# Mutations in a minibinder against the chromophore lyase CpcS/CpeS

The target is the chromophore lyase CpcS/CpeS from Cyanophyceae.

Target sequence: MQIAEFVEQSLGRWRSQRSGHNLAFQHFEEVRSTIDISARSNDDAEVLKLCQLHDVEPDSIASPFHMEWEGESDWDEDESPRGNCLLVPIPNSHDPSRGLLLRSQGYAETIPSVGRYVFTEEGMFVLATEYDRAAAEERIWFATENLRFRVSTIKTSNGTGILTASFASEVRSLSG

Starting binder sequence: MSEEERKLFEKYLEEMFERQRRNMRRLLREAGYDDEEIEEYINIMVRDFYRAFRELLEEEERR

Co-folded model of the target and the binder:
Amino acid sequence: MQIAEFVEQSLGRWRSQRSGHNLAFQHFEEVRSTIDISARSNDDAEVLKLCQLHDVEPDSIASPFHMEWEGESDWDEDESPRGNCLLVPIPNSHDPSRGLLLRSQGYAETIPSVGRYVFTEEGMFVLATEYDRAAAEERIWFATENLRFRVSTIKTSNGTGILTASFASEVRSLSG
Amino acid sequence: MSEEERKLFEKYLEEMFERQRRNMRRLLREAGYDDEEIEEYINIMVRDFYRAFRELLEEEERR
């Protein structure tokens, strides 16, 4: 599977059950959410602006998309369970199974970031994003066209191991 | 990882799997799936969730 096919299969409304894990204390919290994924044009002003920010030529773009999520949360309203992110894939011209992913928001930070992705031979999407003090890795694969899994970790750059791990099961909403 | 730490970790995984199954059955019904589809998806999730989490830990140990 390559990025255009992966994005096409990702489009739609998803229901997500995610567990976030603090491995040091062996505790987990669960978050249920609705995720809407929609395509964006290569000519979209915000897509082009994100490319300019990272000095990426617009001709390199493939399959930009937007994610919007709204979670159900029991905790304080000051912690918003909703967000959105614009994502712009930049496939490697010599190896289309890998490339860059420009994001309007990073996983560990709320500022724009750049990740490096690769597809495994079995079609798993593996994304790595490095920050000054942390590294995030995310793995996404489809078990069926309507069921996909997401496993992510955040590790310290100082080599203290995994800070958090997250596992999500996401199912395509058939009713909405 | 010590034998005792491994035992505690396996218990932690069992609790996580149990909650995930319960919550996902409800979520799948809300998403429009029938009983046969729900059980199929739950079985896939249990198998793949446990395997993925174990693989992630094995990679961390290898560094």

All structures and changes in binding described here are computed predictions, not measurements.

## Helix 1 and the region around the binder's loop

Step 1 introduces L28Y+Y33Q+Y41W into the starting binder, the initial working design. Binder Leu28 in helix 1 and Tyr33 in the loop both rest on target Val171, with Tyr33 also touching Asn146 and Leu174 and hydrogen-bonding to the Arg172 backbone. Binder Tyr41, in helix 2, lies against target Leu147 and hydrogen-bonds to Thr144. With these mutations installed, the binder is predicted to be far inferior, and they are discarded. No reliable binding mode emerges; added bulk and the lost loop ring are both possible causes.

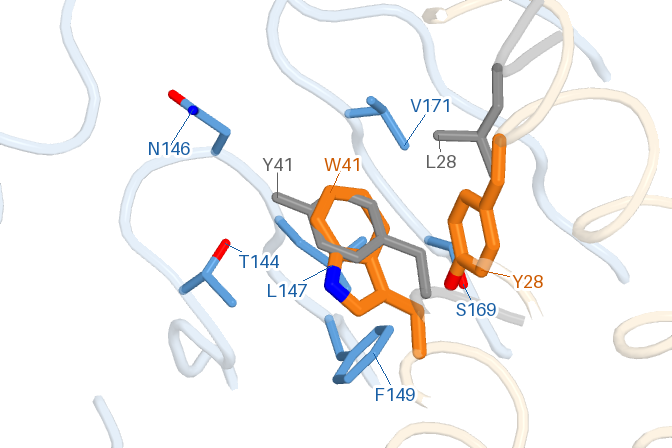
Y41W and L28Y near target Thr144, Leu147 and Val171, with old side chains gray, new ones orange and target residues blue. Only one of the repeated predictions is pictured each time, with dashes for its possible hydrogen bonds; the text follows the consensus of the predictions, so the two can differ.

Step 2 tests L27D+F49M. Binder Leu27, in helix 1, covers target Arg15, Ser16, Gln17 and Val171, while Phe49, in helix 2, meets target Phe167. After L27D+F49M, the predicted affinity is lower, so neither is kept. Asp27 forms a salt bridge with Arg15 but gives up the remaining packing, and Met49 touches target Phe149 and Phe167. The charge pair may not repay the loss of nonpolar and aromatic contact.

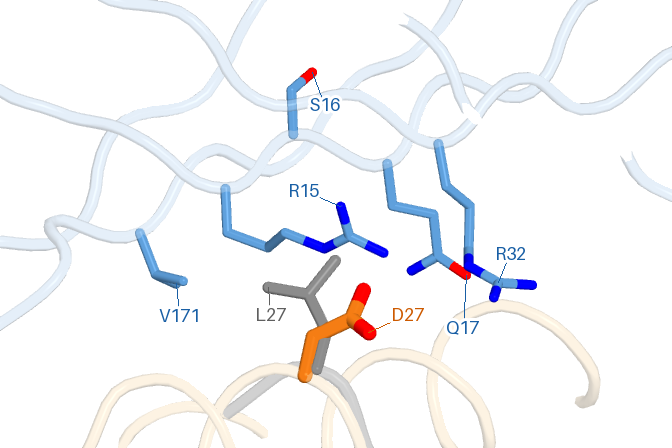
L27D beside target Arg15, Gln17 and Val171.

Step 3 combines L8F+Q20A+A52G. In helix 1, binder Leu8 grazes target Gln26, and Gln20 hydrogen-bonds to Ser169 and the Gln17 backbone. Binder Ala52, in helix 2, sits on target Trp141. The variant's predicted affinity is similar to that of the working design, which is retained. The binder shifts: Phe8 reaches target His21, Leu23 and Ala165, Ala20 meets Phe167, and Gly52 only brushes Trp141 and its neighbours. New packing may offset the lost hydrogen bonds.

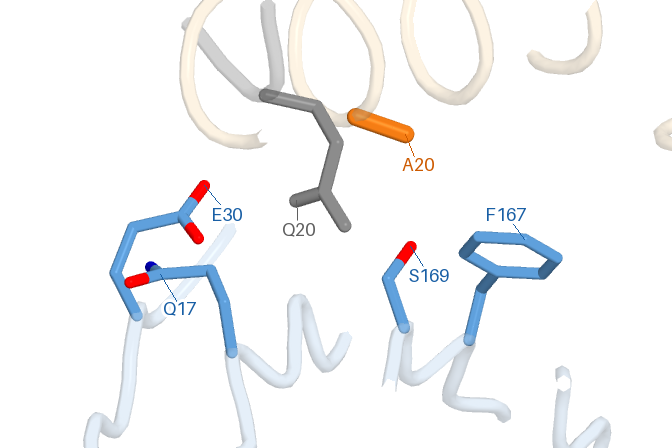
Q20A among target Gln17, Phe167 and Ser169.

Step 4 applies Y12K to a helix 1 tyrosine lying against target His21, Gln26 and Phe28. Y12K makes predicted binding essentially no different and is not adopted. Lys12 exchanges the ring's packing for a hydrogen bond to the Gln26 backbone, suggesting that this site does not require an aromatic residue.

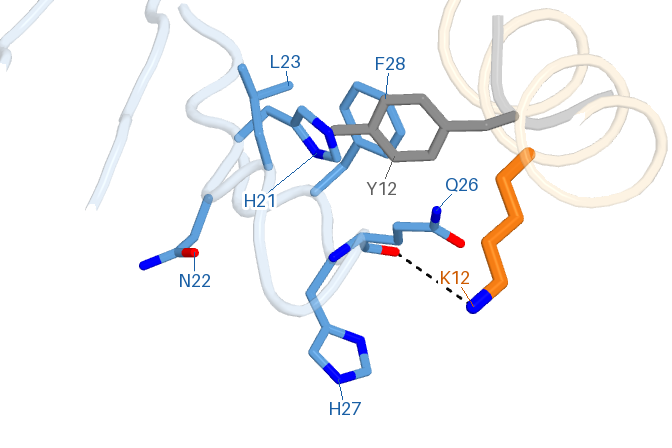
Y12K near target His21, Gln26 and Phe28.

## Helix 2 and its neighbours

Step 5 places M45A+D48Y+F53W in helix 2. Binder Met45 and Asp48 both contact target Phe149, whereas Phe53 has no persistent partner. With the trio installed, the binder is expected to prove much inferior, and the working design stands. Ala45 still touches Phe149, Tyr48 spans target Trp141, Phe149 and Val151, and Trp53 reaches Phe167. However, binder Ala52 leaves Trp141 and Gln20 loses its bond to the target's Gln17 backbone, so the larger rings may disturb the existing fit.

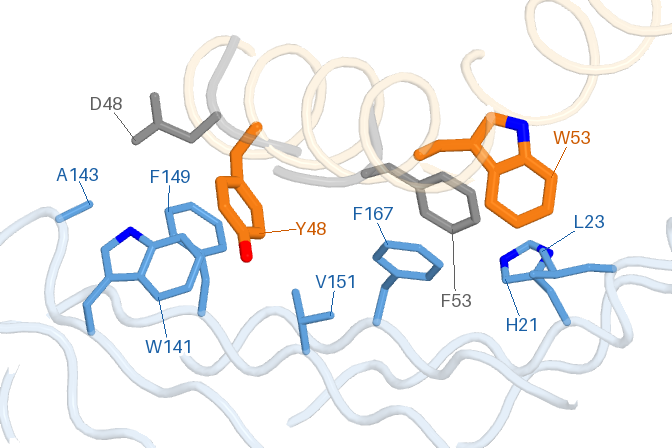
D48Y and F53W near target Trp141, Phe149, Val151 and Phe167.

Step 6 pairs Y41W+E60I at opposite ends of helix 2. Binder Tyr41 engages target Thr144 and Leu147, and Glu60 forms a salt bridge with Lys155 while touching Ile162. After these mutations, the predicted affinity is far lower, and both are dropped. The binder cannot be placed with confidence. As in step 1, tryptophan may be too large at position 41, although neither step isolates it.

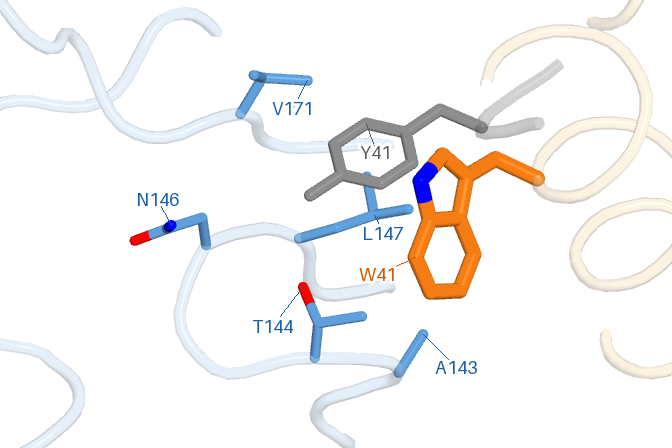
Y41W beside target Thr144, Asn146 and Leu147.

Step 7 examines L8I+Y33R. Binder Leu8 makes only glancing contact with target Gln26, whereas Tyr33 lies among Asn146, Val171 and Leu174 and bonds to the Arg172 backbone. Relative to the working design, predicted affinity is much lower, and the variant is set aside. Again no dependable complex is obtained. Given how little Leu8 contributes, the likelier cause is replacing the loop's ring with a flexible, charged chain.

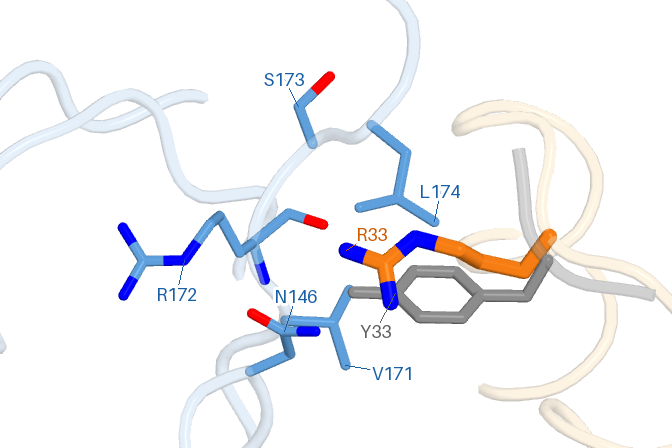
Y33R near target Asn146, Val171 and Leu174, with the variant laid onto the earlier design's pose.

Step 8 shortens two binder tyrosines with Y12S+Y41V. Tyr12 contacts target His21, Gln26 and Phe28, and Tyr41 contacts Thr144 and Leu147. The pair makes predicted binding much weaker and is not retained. Ser12 hydrogen-bonds to His21, while Val41 keeps only Leu147. Because position 12 tolerates losing its ring in step 4, the smaller residue 41 is a plausible cause, though serine may also be too short.

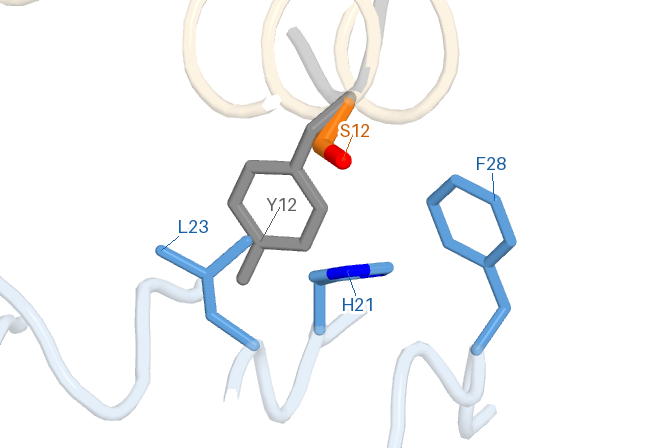
Y12S near target His21, Leu23 and Phe28, with the old binder laid onto the new pose.

## Polar and nonpolar contacts along both helices

Step 9 makes the single mutation M24L in helix 1, where binder Met24 rests on target Ser169. With M24L installed, the binder is predicted to be inferior, so Met24 stays. Leu24 contacts target Phe149 instead, and the hydrogen bonds from binder Gln20 and Ala31 to the backbones of target Gln17 and Leu174 disappear. In this background, the branched side chain may alter how the helix sits.

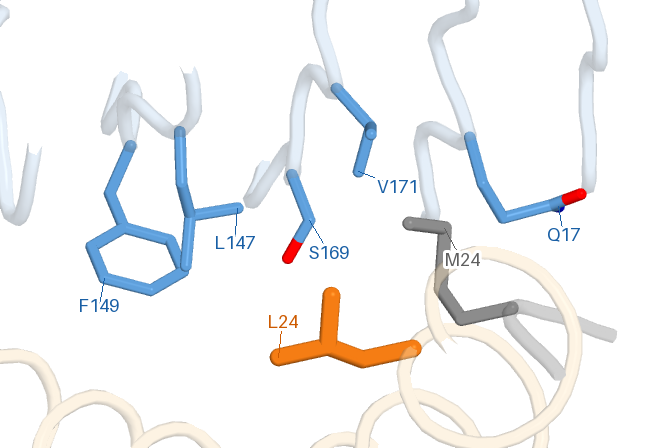
M24L among target Gln17, Phe149 and Ser169.

Step 10 applies E60Q to the binder glutamate that pairs with target Lys155 and touches Ile162. After E60Q, the computed affinity is about the same, and the working design is unchanged. Gln60 only skims target Gly161 and Ile162, and binder Gln20 also loses its hydrogen bonds. The salt bridge at the helix end appears to be worth little, as is common for charge pairs exposed to water.

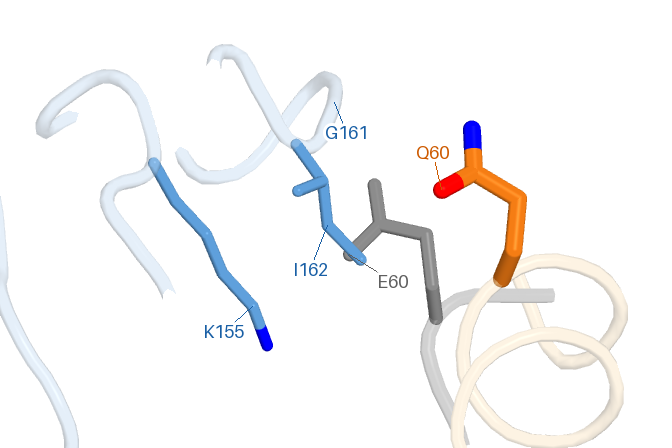
E60Q beside target Lys155, Gly161 and Ile162.

Step 11 introduces F9L+R26H+D48N. In helix 1, binder Phe9 lacks a regular partner and Arg26 lies near the similarly charged target Arg32; in helix 2, Asp48 touches target Phe149. Predicted affinity is far lower than for the working design, and the set is rejected. Leu9 meets target Leu23, His26 hydrogen-bonds to Arg32, and Asn48 to Trp141. Binder Gln20 loses target Ser169 and Ala52 loses Trp141, but the contacts do not clearly explain so large a drop.

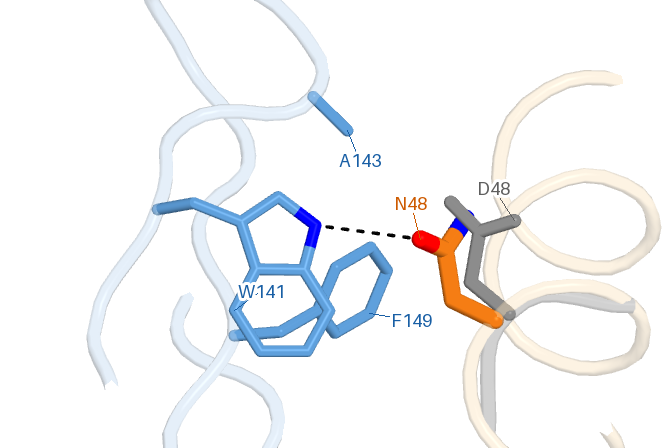
D48N near target Trp141, Ala143 and Phe149.

Step 12 tests Q20L+Y33L+D48E. Binder Gln20 bonds to target Gln17 and Ser169, Tyr33 sits by Asn146, Val171 and Leu174, and Asp48 meets Phe149. The combination makes predicted binding far weaker and is abandoned. No credible pose is found. This is also true of the earlier variants lacking Tyr33, which casts suspicion on that mutation without excluding the others.

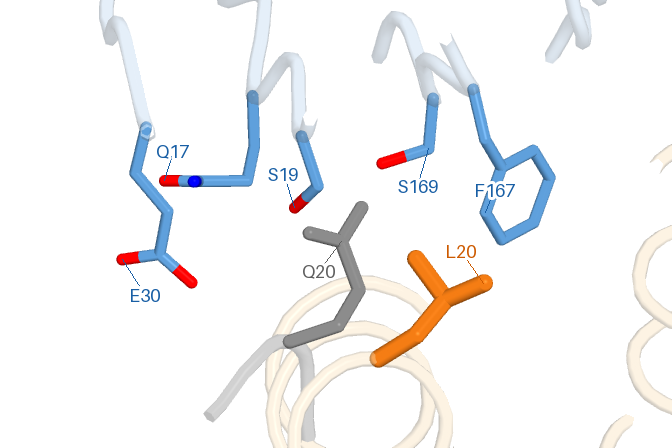
Q20L among target Gln17, Ser19 and Ser169.

Step 13 combines R19Y+G32Y+Y41T. Binder Arg19, in helix 1, lies on target Phe28 and Glu30, the loop's Gly32 grazes Leu174, and Tyr41 engages Thr144 and Leu147. With these installed, the binder is expected to prove inferior, and none is kept. Tyr19 adds target Ser19 and Tyr32 reaches Ser175, but Thr41 retains only Leu147, and binder Ile44 loses target Phe149. As in step 8, a small residue 41 may leave its site underfilled.

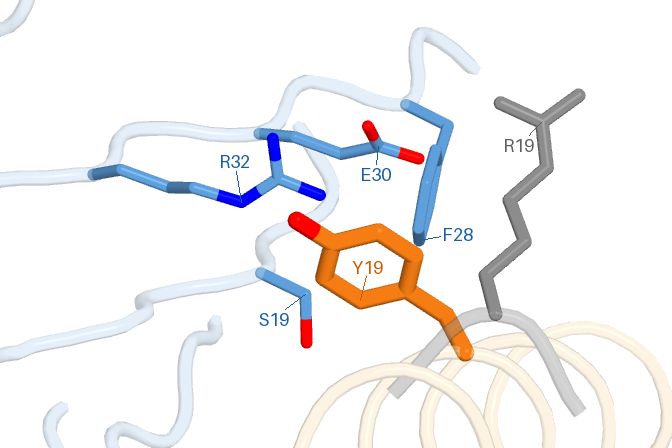
R19Y near target Ser19, Phe28 and Glu30.

Step 14 places Y12R+L28F+E30H in helix 1. Binder Tyr12 contacts target His21, Gln26 and Phe28, Leu28 touches Val171, and Glu30 forms a salt bridge with Arg15. After these mutations, the predicted affinity is much lower, leaving the working design in place. Arg12 hardly reaches the target, binder Phe28 adds target Leu147, and His30 hydrogen-bonds to Arg15. Reduced packing at 12, crowding at 28 or the lost charge at 30 could each contribute.

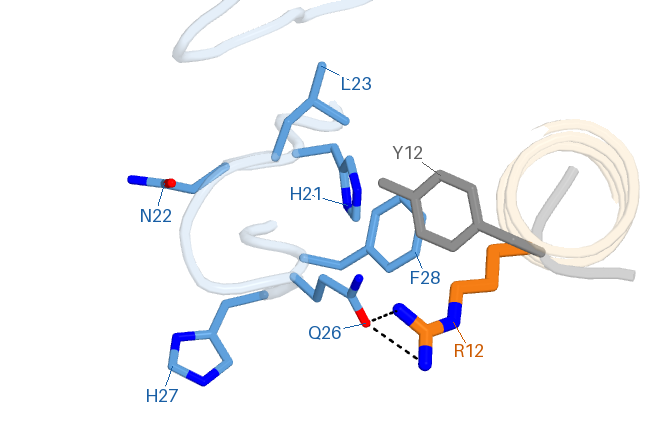
Y12R near target His21, Gln26 and Phe28.

Step 15 pairs Y33W+E59Y. Binder Tyr33 contacts target Asn146, Val171, Arg172 and Leu174, while Glu59, in helix 2, pairs with target Arg139 close to the like-charged Glu137. The variant's predicted affinity is lower than the working design's, and it is not pursued. Trp33 rests on target Leu147 and Val171 without the Arg172 bond, and Tyr59 loses the salt bridge. A pose survives, unlike with the nonaromatic replacements, suggesting that a ring at 33 helps seat the loop.

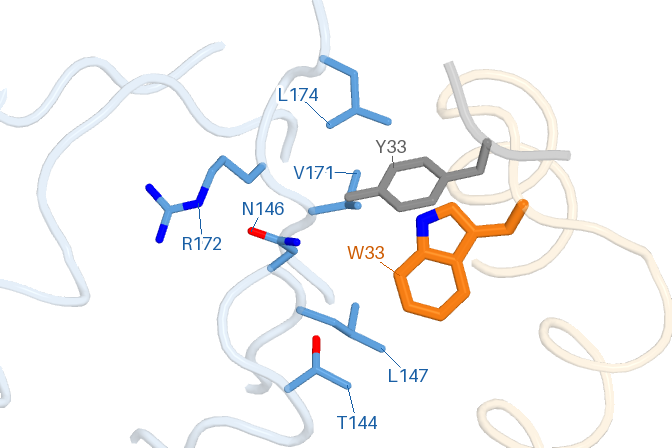
Y33W among target Leu147, Val171 and Arg172.

## The target strands bearing Trp141, Phe167 and Val171

Step 16 applies A52V to the helix 2 alanine facing target Trp141. A52V makes predicted binding stronger, and this variant becomes the working design. Val52 keeps Trp141 and adds target Val151, while binder Met45 gains target Phe167. The extra methyl groups probably fill nonpolar space that alanine leaves open.

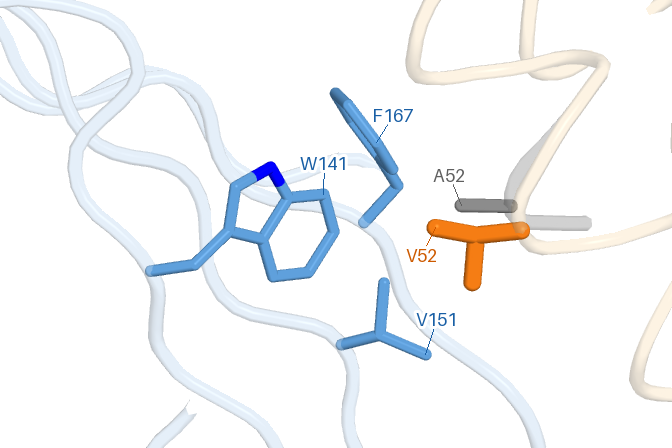
A52V beside target Trp141, Val151 and Phe167.

Step 17 adds M16I+M24L+Y41F. In the current complex, binder Met16, in helix 1, touches target Ser19, Phe28, Ala165 and Ser166; Met24 rests on Ser169, and Tyr41 engages Thr144 and Leu147. With these installed, the binder is predicted to be superior, and all three are carried forward. Ile16 lies against target Phe28 and Phe167, Leu24 spans Phe149 and Ser169, and Phe41 preserves the ring's packing without its hydrogen bond. Better nonpolar fit is plausible, but no mutation can be credited individually. M24L alone is unfavorable in step 9, so it is either outweighed here or helped by its new surroundings.

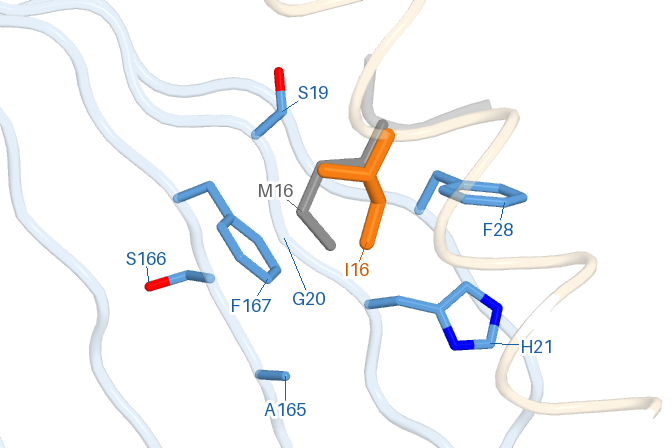
M16I near target Ser19, Phe28 and Phe167.

Step 18 tests E59P. Binder Glu59 now forms salt bridges with target Arg139 and Lys155, still near Glu137. After E59P, the predicted affinity is lower, and the glutamate is retained. Pro59 makes no lasting contact, and binder Glu60 loses target Lys155 and Ile162. Proline removes the charge and probably also distorts the end of the helix.

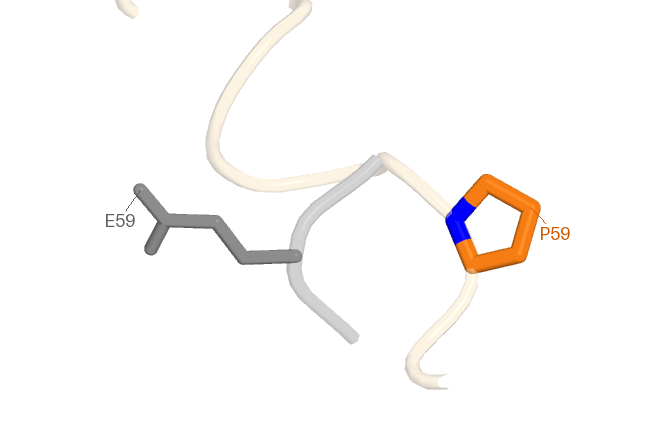
E59P, with the old binder laid onto the new pose and no target residue close enough to be drawn.

Step 19 introduces L13V+A31L in helix 1. Binder Leu13 contacts target Phe167, and Ala31 only brushes Val171 and Leu174. Against the working design, the variant's predicted affinity is higher, and both mutations are adopted. Val13 keeps Phe167, Leu31 settles against target Arg15 and Val171, and binder Gln20 regains its bond to the target's Gln17 backbone. Leucine may fill a gap at the helix end, though the two mutations are not tested separately.

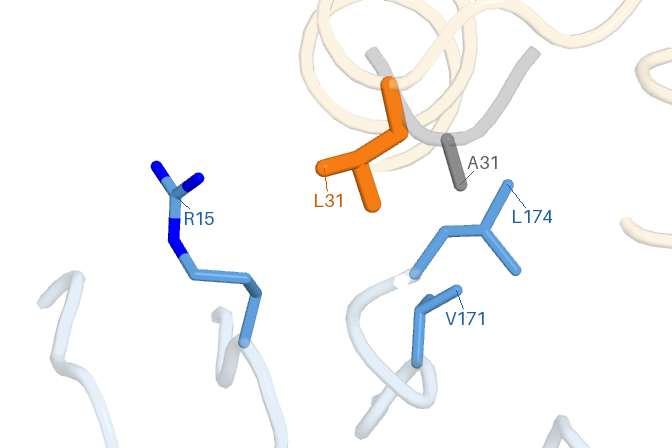
A31L beside target Arg15, Val171 and Leu174.

## The interface as a whole

The best design carries L13V+M16I+M24L+A31L+Y41F+A52V. It is predicted to bind far better than the starting binder, and its interface is modelled with confidence.

Final binder sequence: MSEEERKLFEKYVEEIFERQRRNLRRLLRELGYDDEEIEEFINIMVRDFYRVFRELLEEEERR

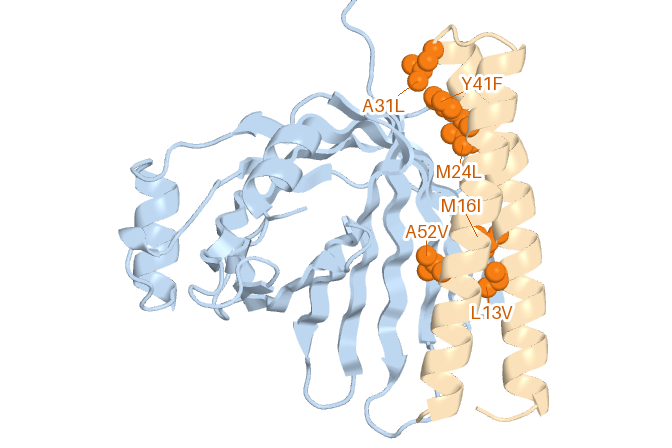
The whole final complex, with the target pale blue, the binder pale orange and side chains that differ from the start as orange spheres.

The predictions favor closely fitting nonpolar side chains over the target's strands. Binder Val13, Ile16, Phe17 and Phe49 gather around target Phe167; Ile44, Met45 and Phe49 cover Phe149; and Val52, the only gain isolated to one mutation, meets Trp141 and Val151. Near the loop, aliphatic residues at binder positions 27, 28 and 31 suit the patch formed by target Arg15 and Val171. Tyrosine is favored at binder position 33, and a ring of phenylalanine size at 41, where the hydroxyl appears dispensable.

Among polar binder residues, the predictions favor keeping Asp48 by target Trp141 and Glu59 by Arg139 and Lys155, although neither charge is tested cleanly. Binder Gln20 supplies hydrogen bonds but may be replaceable, position 12 accepts lysine, and position 60 accepts glutamine.

The predictions argue against proline at binder position 59 and, on evidence from combined mutations, against nonaromatic residues at 33, tryptophan or small residues at 41, larger rings at 28 or 48, and trading Leu27's packing for a charge. Modest adjustments of nonpolar shape are favored over bulky additions, even those that create new contacts.